# An Antibody Fv Against a Bacterial Gfo/Idh/MocA-like Oxidoreductase Domain

The target is the N-terminal domain-containing protein of the Gfo/Idh/MocA-like oxidoreductase family, from Bacteria.

Target sequence: MRKITILMIGLGRIGGKFYEQFTQMNSENIEIIGISEPNRDNPLLDDAQDRGIPNFPDFEEALDQFGSEIDIIMDTSNRAELKQAIRQALQERKNQHTVLVPMVVDYLMWYLLPGSEAIPQSHHENIGY

Starting antibody Fv, with each chain numbered sequentially: VH: EVQLVESGPSLVKPSQTLSLTCSVTGDSVTSGYWNWIRKFPGNKLEFMGYINDNGYTKYKPSLKSRISITRDTSKNQYFLQLNSVTAEDTATYYCARLIGPRPRDYEPGSYWGQGTSVTVSS VL: DIQMTQTTSSLSASLGDGITISCRASQDIQNFLNWYQQKPDGTVKLLIYYASNLQSGVPSRFSGSGSGTDYSLTISNLEQEDIATYFCQQFLPALPTFGGGTKLEIK

Co-folded model of the target and the binder:
């Protein structure tokens, strides 16, 4: 069975924690296939480079490069317009395989992590589809 | 083993449409990215476009107005159409399966056809 | 578009020598770089992928190195069969681009 592949969009407070958890797992079953982080000063970009994980500041470039090899898109930015853009980009590419994780599922997984802090109040809007 | 073979005319008149076929064996054209690349006199290589596993196509912007890539999954073939050709379209045309940006546990490698020479001339 | 530059268009070397072919990208391509060999008969063969990985079946006298914008192909212990044109190709965006090629002749 091939690994479950994840495109991570944003390596901020929440996304960065997930990145660290996934890379530290050393799993035979999951991998980060790429990231989309526009902040070039983000220190996790050095770790991504060392691990051979490509960064695509524009997420559509990652969709073009990987297509249906992406199983999961994880966007923790809590930006509804970005999630809509991602869904539209998948539809335009006829991609019926890749799943965009709803924010409520990102938060569920966050609270399953050891030592997770409460989600900031500003992130509680529009957390569904 | 994946094999690709180009076929089509070797001479096309200016303003006509160039049509080429790539016949694929050893893998399905519904799996992965299937490319058209051309080599100009003087050995410059140019990527033209692809069709992927979902049937989505993407083209070099300078060609977008006159290029079309399609496929026939029942024959395991994919096609190039280039409209309104000029002498500048004289080149050797290759179909190719290129290695992706990230190695996977299984990677089929890079496979190119032998190329087909096309001259655009009156 | 990301431009790929091979400043040396032609090289001449003796059998048994080593050579290095350079390739520069107009922006950081994160090691998404392939090296191809095109023989005089027109056939194209992948030599190196992802900057430094040797393709199966390619002799170990071929090697790739570099990062960021600067990459190199090294061929050691040159043999007659190495007469070819060598291309770099970036594939970081979905639309790959190629270097202008370096023609190798052996005296």
């Amino acid at each position: 069975m091939r690994k479950i592949t994840i495109l991570m969009i944003g390596l901020g407070r929440i996304g960065g924690k997930f990145y660290e958890q996934f890379t530290q797992m050393n799993s035979e079953n999951i991998e980060i296939i790429g990231i989309s982080e526009p902040n070039r000063d983000n220190p996790l970009l050095d770790d991504a480079q060392d691990r051979g994980i490509p960064n695509f500041p524009d997420f559509e470039e990652a969709l073009d490069q990987f297509g249906s090899e992406i199983d999961i898109i994880m966007d923790t930015s809590n930006r509804a317009e970005l999630k809509q853009a991602i869904r539209q980009a998948l539809q335009e590419r006829k991609n019926q395989h890749t799943v965009l994780v709803p924010m409520v599922v990102d938060y569920l997984m966050w609270y399953l992590l050891p030592g997770s802090e409460a989600i900031p109040q500003s992130h509680h809007e529009n957390i569904g589809y | 083993e994946v094999q690709l073979v180009e076929s089509g005319p070797s001479l096309v008149k200016p303003s006509q449409t160039l049509s080429l076929t790539c016949s694929v064996t050893g893998d399905s054209v519904t799996s992965g990215y299937w490319n058209w690349i051309r080599k100009f006199p003087g050995n410059k290589l140019e990527f033209m476009g692809y069709i992927n596993d979902n049937g989505y196509t993407k083209y070099k912007p300078s060609l977008k107005s006159r290029i079309s890539i399609t496929r026939d999954t029942s024959k395991n073939q994919y096609f190039l159409q280039l409209n309104s050709v000029t002498a500048e379209d004289t080149a050797t045309y290759y179909c190719a399966r290129l290695i992706g940006p990230r190695p996977r546990d299984y990677e089929p490698g890079s496979y190119w056809g032998q190329g087909t020479s096309v001259t655009v001339s009156s | 578009d990301i431009q790929m530059t091979q400043t040396t268009s032609s090289l001449s070397a003796s059998l048994g020598d080593g050579i290095t072919i350079s390739c520069r990208a107009s922006q950081d391509i994160q090691n998404f770089l392939n090296w191809y060999q095109q023989k005089p008969d027109g056939t194209v063969k992948l030599l190196i992928y992802y900057a430094s990985n040797l393709q199966s079946g390619v002799p170990s006298r071929f090697s790739g190195s570099g990062s960021g914008t600067d990459y190199s192909l090294t061929i050691s212990n040159l043999e007659q069969e190495d007469i070819a044109t060598y291309f770099c190709q970036q594939f970081l965006p979905a639309l790959p681009t190629f270097g202008g090629g370096t023609k190798l002749e052996i005296k």

Every structure and every binding outcome below is computed by a model, not measured in a laboratory.

## CDR-H1 and CDR-H2 around target D64 and S68

The first mutant carries two heavy-chain swaps, Y to F at position 33 and K to L at position 58. The calculation strongly disfavors it, so the starting antibody remains the best design so far. The Y33 side chain hydrogen-bonds to the backbone of target D64 and G67, while K58 forms a salt bridge with target D64. In the mutant, F33 only grazes target E69, L58 has no steady contact, and the whole pose shifts. A likely reason is lost polarity and charge, since F has no hydroxyl and L cannot pair with an acid. The two losses are not separated.

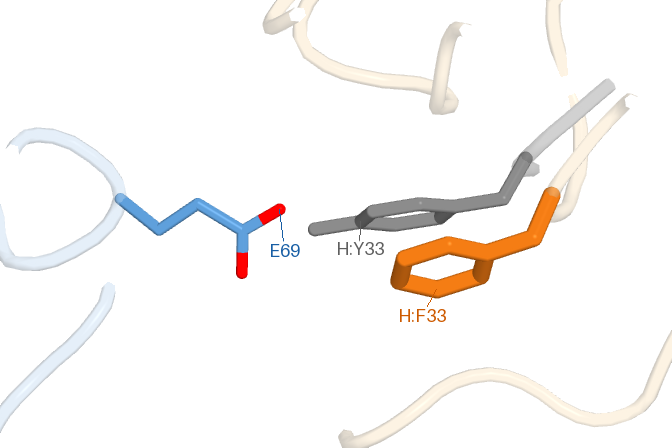
Heavy-chain Y to F at position 33, with the old binder laid onto the new pose: old side chain gray, new one orange, target E69 blue. These views use one predicted model apiece and draw its polar contacts as dashes; some don't hold up in repeat predictions, and the text doesn't count them.

The second mutant combines D to I at heavy-chain position 53 with N to G at heavy-chain position 54. It too is strongly disfavored by the calculation and is set aside. D53 lies lightly against target S68, but N54 does more, hydrogen-bonding to S68 and packing on target K94. The model does not place the mutant reliably, so its new contacts cannot be read. G54 has no side chain with which to replace those of N54, which may be part of the cost.

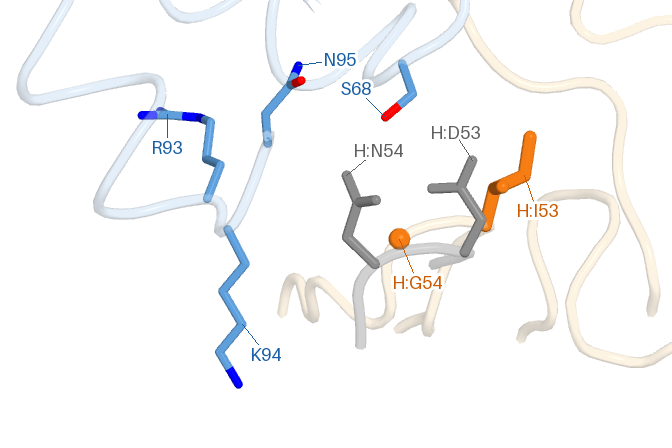
Heavy-chain D to I at position 53 and N to G at position 54, laid onto the earlier pose near target S68, R93, K94 and N95.

## CDR-H3 beside target E31, with its neighboring loops

Here the swaps are R to Y at heavy-chain position 102 and P to Y at light-chain position 93. This mutant is strongly disfavored by the calculation, and the best design so far is unchanged. R102 makes a salt bridge with target E31 and packs on target I33; light-chain P93 has only slight contact with target Q65. Tyrosine brings no positive charge to E31, but the mutant has no dependable pose, and the contacts cannot say which swap matters.

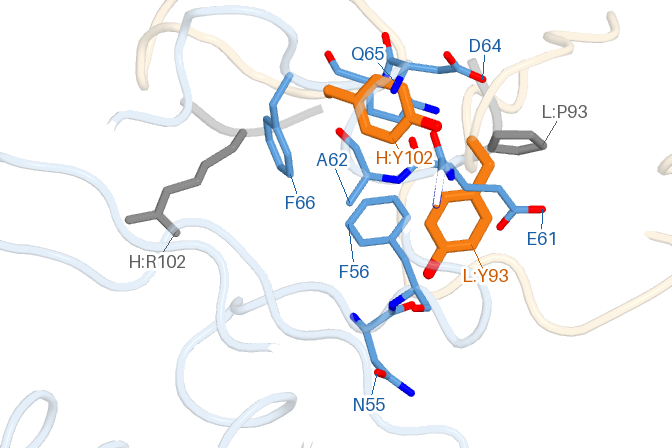
Heavy-chain R to Y at position 102 and light-chain P to Y at position 93, laid onto the earlier pose near target E61, Q65 and F66.

Another mutant pairs G to Y at heavy-chain position 55 with Y to G at light-chain position 50. The calculation strongly disfavors this pair, which is not kept. Both original residues have only light contact, G55 with target K94 and light-chain Y50 with target G52. With so little to lose, the old contacts do not explain the size of the drop. Crowding by the large ring at position 55 is one possibility, but the mutant's pose is uncertain.

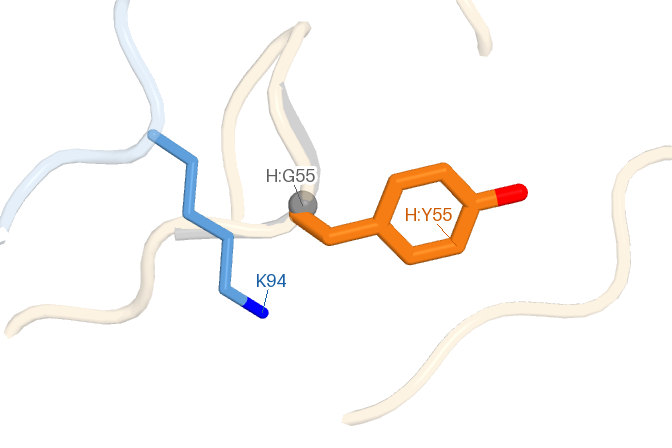
Heavy-chain G to Y at position 55, laid onto the earlier pose beside target K94.

G to P at heavy-chain position 55 is now tried alongside R to M at heavy-chain position 102. Again the pair is strongly disfavored by the calculation, and the best design so far stands. Methionine is uncharged, so it cannot keep R102's salt bridge with target E31. Proline, meanwhile, stiffens a stretch where glycine is flexible. Either change could contribute, and without a trustworthy pose the contacts do not decide between them.

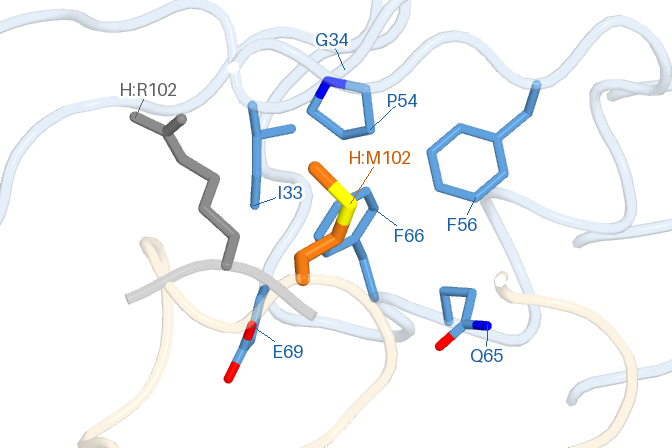
Heavy-chain R to M at position 102, laid onto the earlier pose near target I33, P54, Q65, F66 and E69.

## From CDR-H3 across to the CDR-H2 edge

This mutant holds G to R at heavy-chain position 100 and D to G at heavy-chain position 105. It is favored by the calculation and becomes the best design so far. Neither original residue has a steady target contact; R100 now brushes target Q65, and G105 still touches nothing. Elsewhere, heavy-chain P103 packs on target G52, while P101 gives up its packing on target Q65 and F66. K58 also no longer sits close to target R93, and easing that like-charge clash may help. The contacts do not show which swap deserves credit.

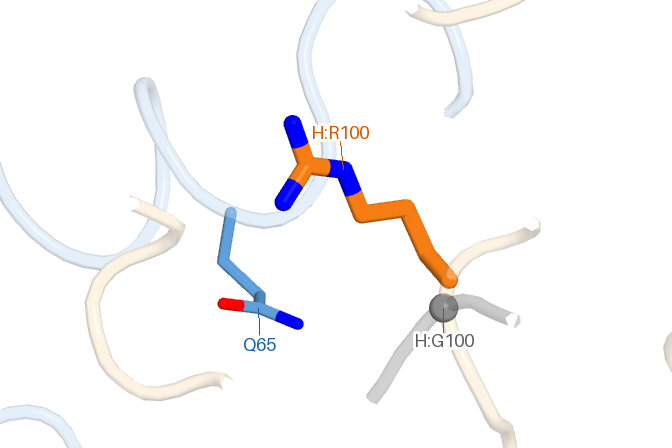
Heavy-chain G to R at position 100, beside target Q65.

With those swaps in place, D to H at heavy-chain position 53 is joined by A to Y at light-chain position 94. The mutant is strongly disfavored by the calculation and dropped. D53 merely skims target S68. Light-chain A94 is more engaged, packing on target D64 and hydrogen-bonding through its own backbone to target Q65. A bulky tyrosine may not fit so close to the target, though the model offers no reliable pose to confirm it.

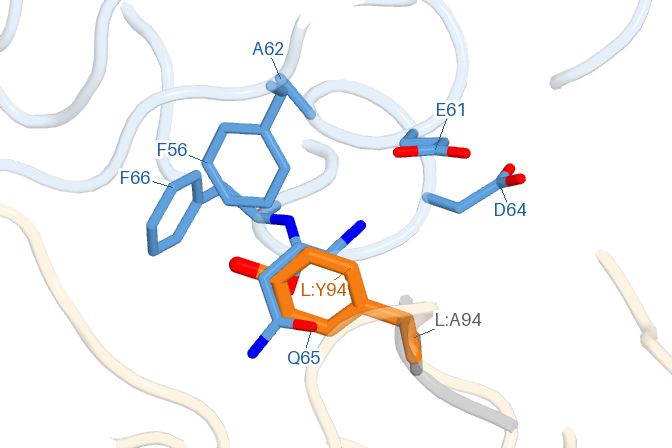
Light-chain A to Y at position 94, laid onto the earlier pose near target E61, D64, Q65 and F66.

Two more heavy-chain swaps follow: Y to L at position 56 and R to L at position 104. The calculation strongly disfavors the result, leaving the best design so far in place. Y56 packs on target R93, and R104 lies lightly against target E31 and R51. Leucine is greasy and uncharged, a plausible mismatch for these charged neighbors. The mutant's own contacts are unresolved, and the two swaps cannot be told apart.

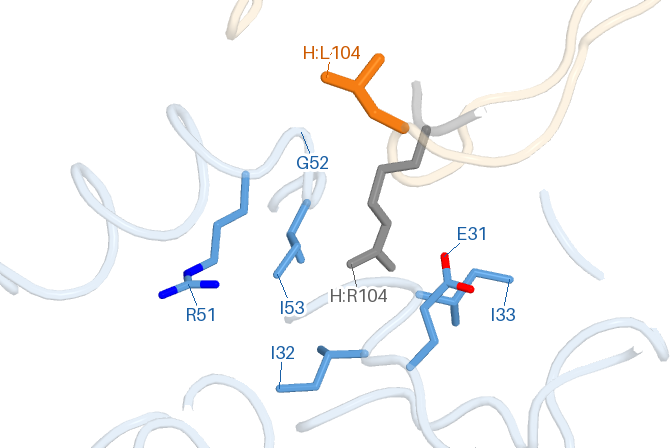
Heavy-chain R to L at position 104, near target E31, I33, R51 and G52.

Position 56 of the heavy chain changes again, Y to I, together with R to L at heavy-chain position 100. Strongly disfavored by the calculation, this mutant is not carried forward, even though it gains packing. I56 packs on target R93 and K94, L100 packs on target Q65, and light-chain A94 also packs on Q65; only N54's packing on K94 is lost. The contact list therefore does not explain the drop. Greasy isoleucine against two positive charges may be a poor match.

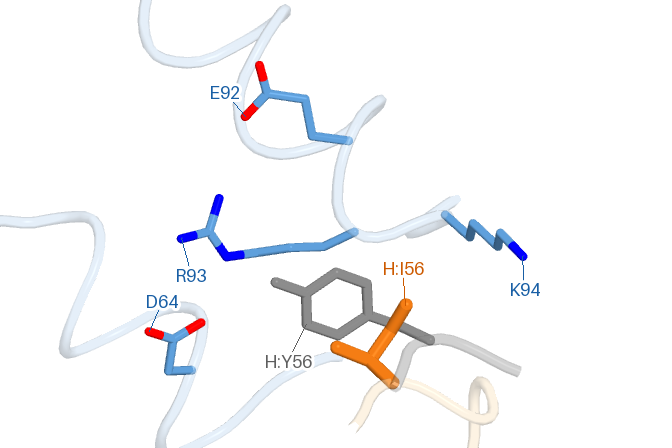
Heavy-chain Y to I at position 56, near target D64, E92, R93 and K94.

## Light-chain loops over target P57, E61 and N55

Next come Y to P at heavy-chain position 106 and P to L at light-chain position 93. The pair is favored by the calculation and replaces the best design so far. Position 106 has no steady target contact before or after. At light-chain position 93, proline packs on target E61, whereas leucine packs on both P57 and E61 and adds a hydrogen bond from its backbone to target Q65. Greasy leucine against greasy P57 is a sensible match, although the pairing leaves the credit shared.

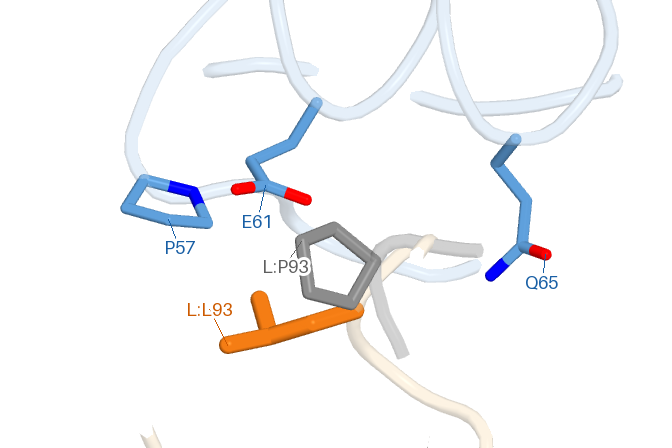
Light-chain P to L at position 93, near target P57, E61 and Q65.

E to S at heavy-chain position 107 and N to R at light-chain position 31 make up the following mutant. The calculation favors it, and both swaps are carried forward. S107 is as free of target contact as E107 was, and R31 rests as lightly on target Q49 as N31 did. Farther away, heavy-chain P101 regains packing on target Q65 and F66, while light-chain A94 loses its backbone hydrogen bond to E61. The restored packing on greasy F66 may help, but the swapped residues' own contacts do not explain the gain.

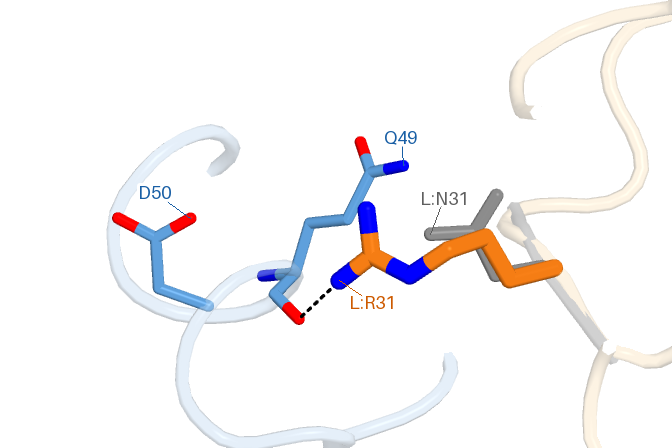
Light-chain N to R at position 31, near target Q49 and D50.

Two light-chain swaps are then combined: Q to D at position 30 and L to S at position 93. This mutant is strongly disfavored by the calculation, so the best design so far is retained. The Q30 side chain hydrogen-bonds to the backbone of target N55 and packs on that residue; D30 only grazes target R40 and Q49. S93 gives up the packing on target P57, as expected of a small, polar side chain replacing a greasy one. Both positions lose contact, so the blame is shared.

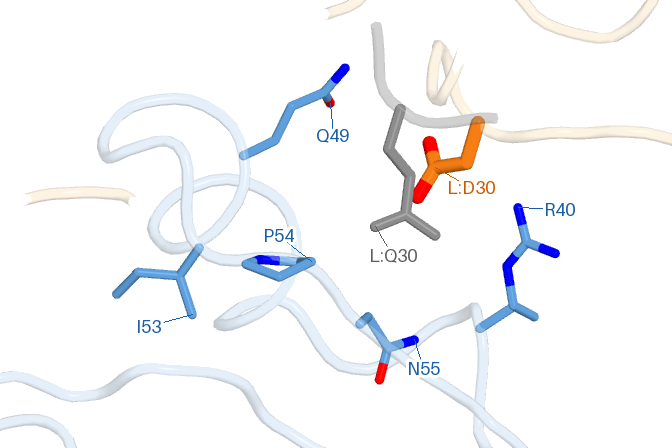
Light-chain Q to D at position 30, near target R40, Q49, P54 and N55.

## CDR-H3 at target E31 and CDR-H2 at target S68

In the heavy chain, R to V at position 102 is paired with R to H at position 104. The calculation is neutral, and the best design so far stays as it was. R102 has salt bridges with target E31 and E69, and V102 has no steady contact at all. In partial exchange, H104 packs on E31, and the side chain of light-chain Y50 hydrogen-bonds to the backbone of target Q49. These gains may offset the lost charge pairs. Losing R102's salt bridges is thus not always costly in the model.

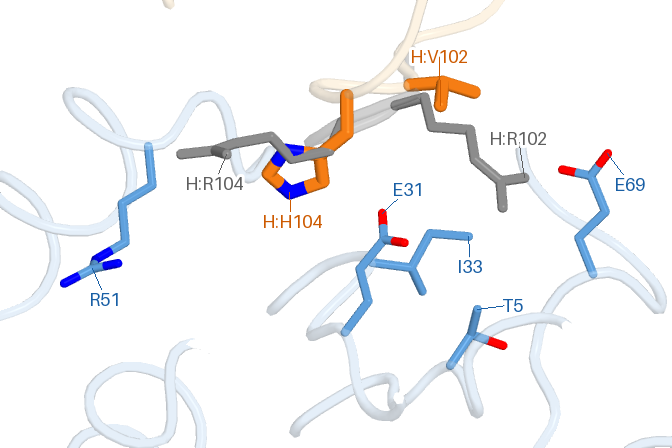
Heavy-chain R to V at position 102 and R to H at position 104, near target T5, E31, I33, R51 and E69.

D to E at heavy-chain position 53 accompanies F to S at light-chain position 91. Favored by the calculation, this mutant becomes the best design so far. D53 has no steady contact, but the E53 side chain hydrogen-bonds to the backbone of target S68 and packs there, plausibly because glutamate is longer. S91 keeps the backbone hydrogen bond to target Q65 that F91 made. Heavy-chain R104 also gains a side-chain hydrogen bond to the backbone of target D50 and packs on R51, so the improvement has several possible sources.

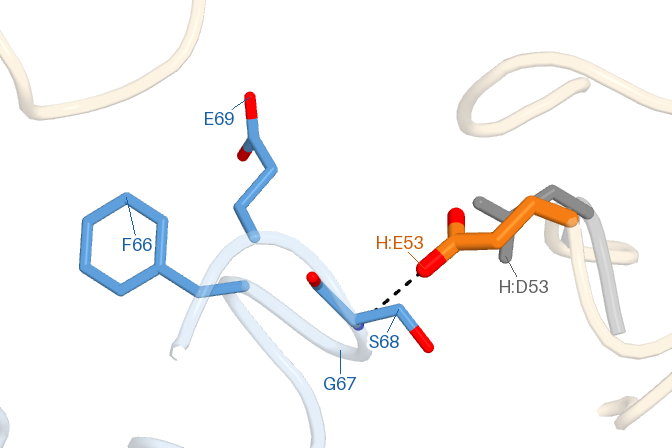
Heavy-chain D to E at position 53, near target F66, G67, S68 and E69.

## The center at target D64 and Q65, and the G52 corner

Y to E at heavy-chain position 50 is combined with R to W at heavy-chain position 100. The mutant is disfavored by the calculation, though less severely than many above, and is not kept. Y50's side chain hydrogen-bonds to the backbone of target D64, which E50 only grazes; two negative charges so close may repel. R100, by now hydrogen-bonded to the backbone of target Q65 and salt-bridged to E69, gives way to a tryptophan that keeps only the packing on Q65.

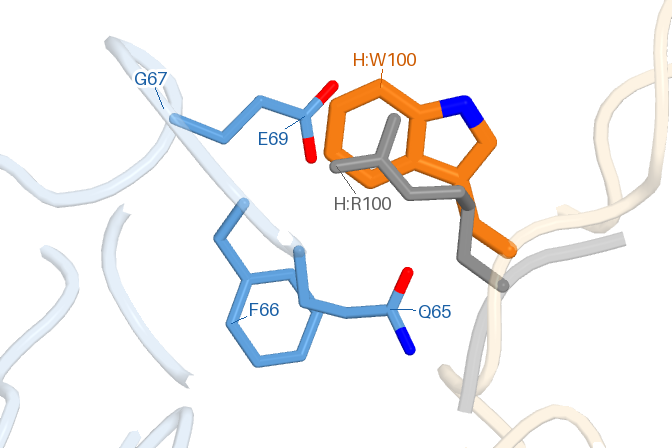
Heavy-chain R to W at position 100, near target Q65, F66, G67 and E69.

P to F at heavy-chain position 103 and L to T at light-chain position 92 form another mutant. The calculation strongly disfavors it, and neither swap is kept. F103 packs on target E31, R51 and G52, more than P103, which packs on G52 alone. T92, however, loses L92's backbone hydrogen bond to target Q65, and packing disappears at heavy-chain Y56 and light-chain L93 and A94. The larger ring may disturb the fit elsewhere, but T92 could be responsible too.

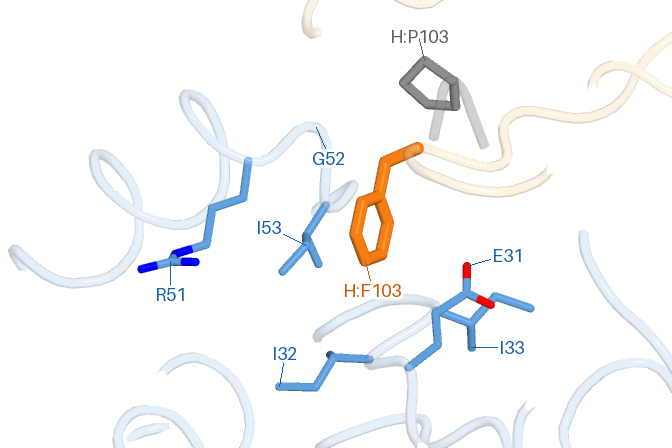
Heavy-chain P to F at position 103, near target E31, I33, R51 and G52.

Y to F at heavy-chain position 50 and Y to N at heavy-chain position 56 are tested together. The calculation sees no real change, so the best design so far is kept. F50 loses the hydrogen bond to the backbone of target D64, and N56 packs on target R93 but no longer on E92. R104 also lets go of D50 and R51. Against this, Y33 gains a side-chain hydrogen bond to the backbone of target Q65, and K58 a salt bridge with E61. Such gains may balance the losses.

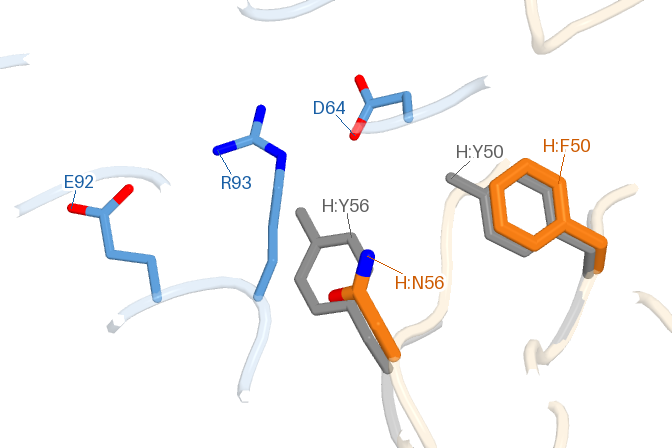
Heavy-chain Y to F at position 50 and Y to N at position 56, near target D64, E92 and R93.

## The overall best design

The overall best is the mutant that introduced E53 in the heavy chain and S91 in the light chain. It also carries heavy-chain R100, G105, P106 and S107 and light-chain R31 and L93. The calculation strongly favors it over the starting antibody, with a confidently predicted interface.

Overall best sequence: VH: EVQLVESGPSLVKPSQTLSLTCSVTGDSVTSGYWNWIRKFPGNKLEFMGYINENGYTKYKPSLKSRISITRDTSKNQYFLQLNSVTAEDTATYYCARLIRPRPRGPSPGSYWGQGTSVTVSS VL: DIQMTQTTSSLSASLGDGITISCRASQDIQRFLNWYQQKPDGTVKLLIYYASNLQSGVPSRFSGSGSGTDYSLTISNLEQEDIATYFCQQSLLALPTFGGGTKLEIK

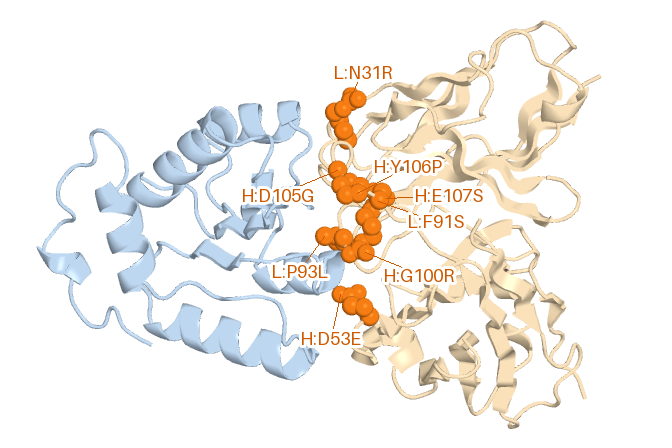
The whole complex, target pale blue and binder pale orange, with side chains that differ from the start as orange spheres.

## What this target wants from a binder

The predictions favor a polar and charged heavy-chain surface around target D64 to S68. Y33 and K58 serve D64, N54 serves S68 and K94, and E53 reaches the S68 backbone where a shorter acid does not. Position 50 accepts F in the one pair tried, but an acid beside D64 looks unwise. At position 56, Y is kept and N is tolerated, whereas L and I appear only in strongly disfavored pairs.

In CDR-H3, R100 is favored over L or W, though always with a partner swap. R102 pairs with acidic E31 and E69; Y and M fare badly there, yet V beside H104 is neutral, so its need for charge remains open. At position 104, R or H looks safer than L. P103 is best left small.

From the light chain, the predictions favor a greasy L93 over P57, Q30 at the N55 backbone, and a small A94 near D64 and Q65. They caution against bulk at A94 and against Y or P at heavy-chain G55. Because every mutant joins two swaps, each of these lessons is a lead to test singly, not a settled rule.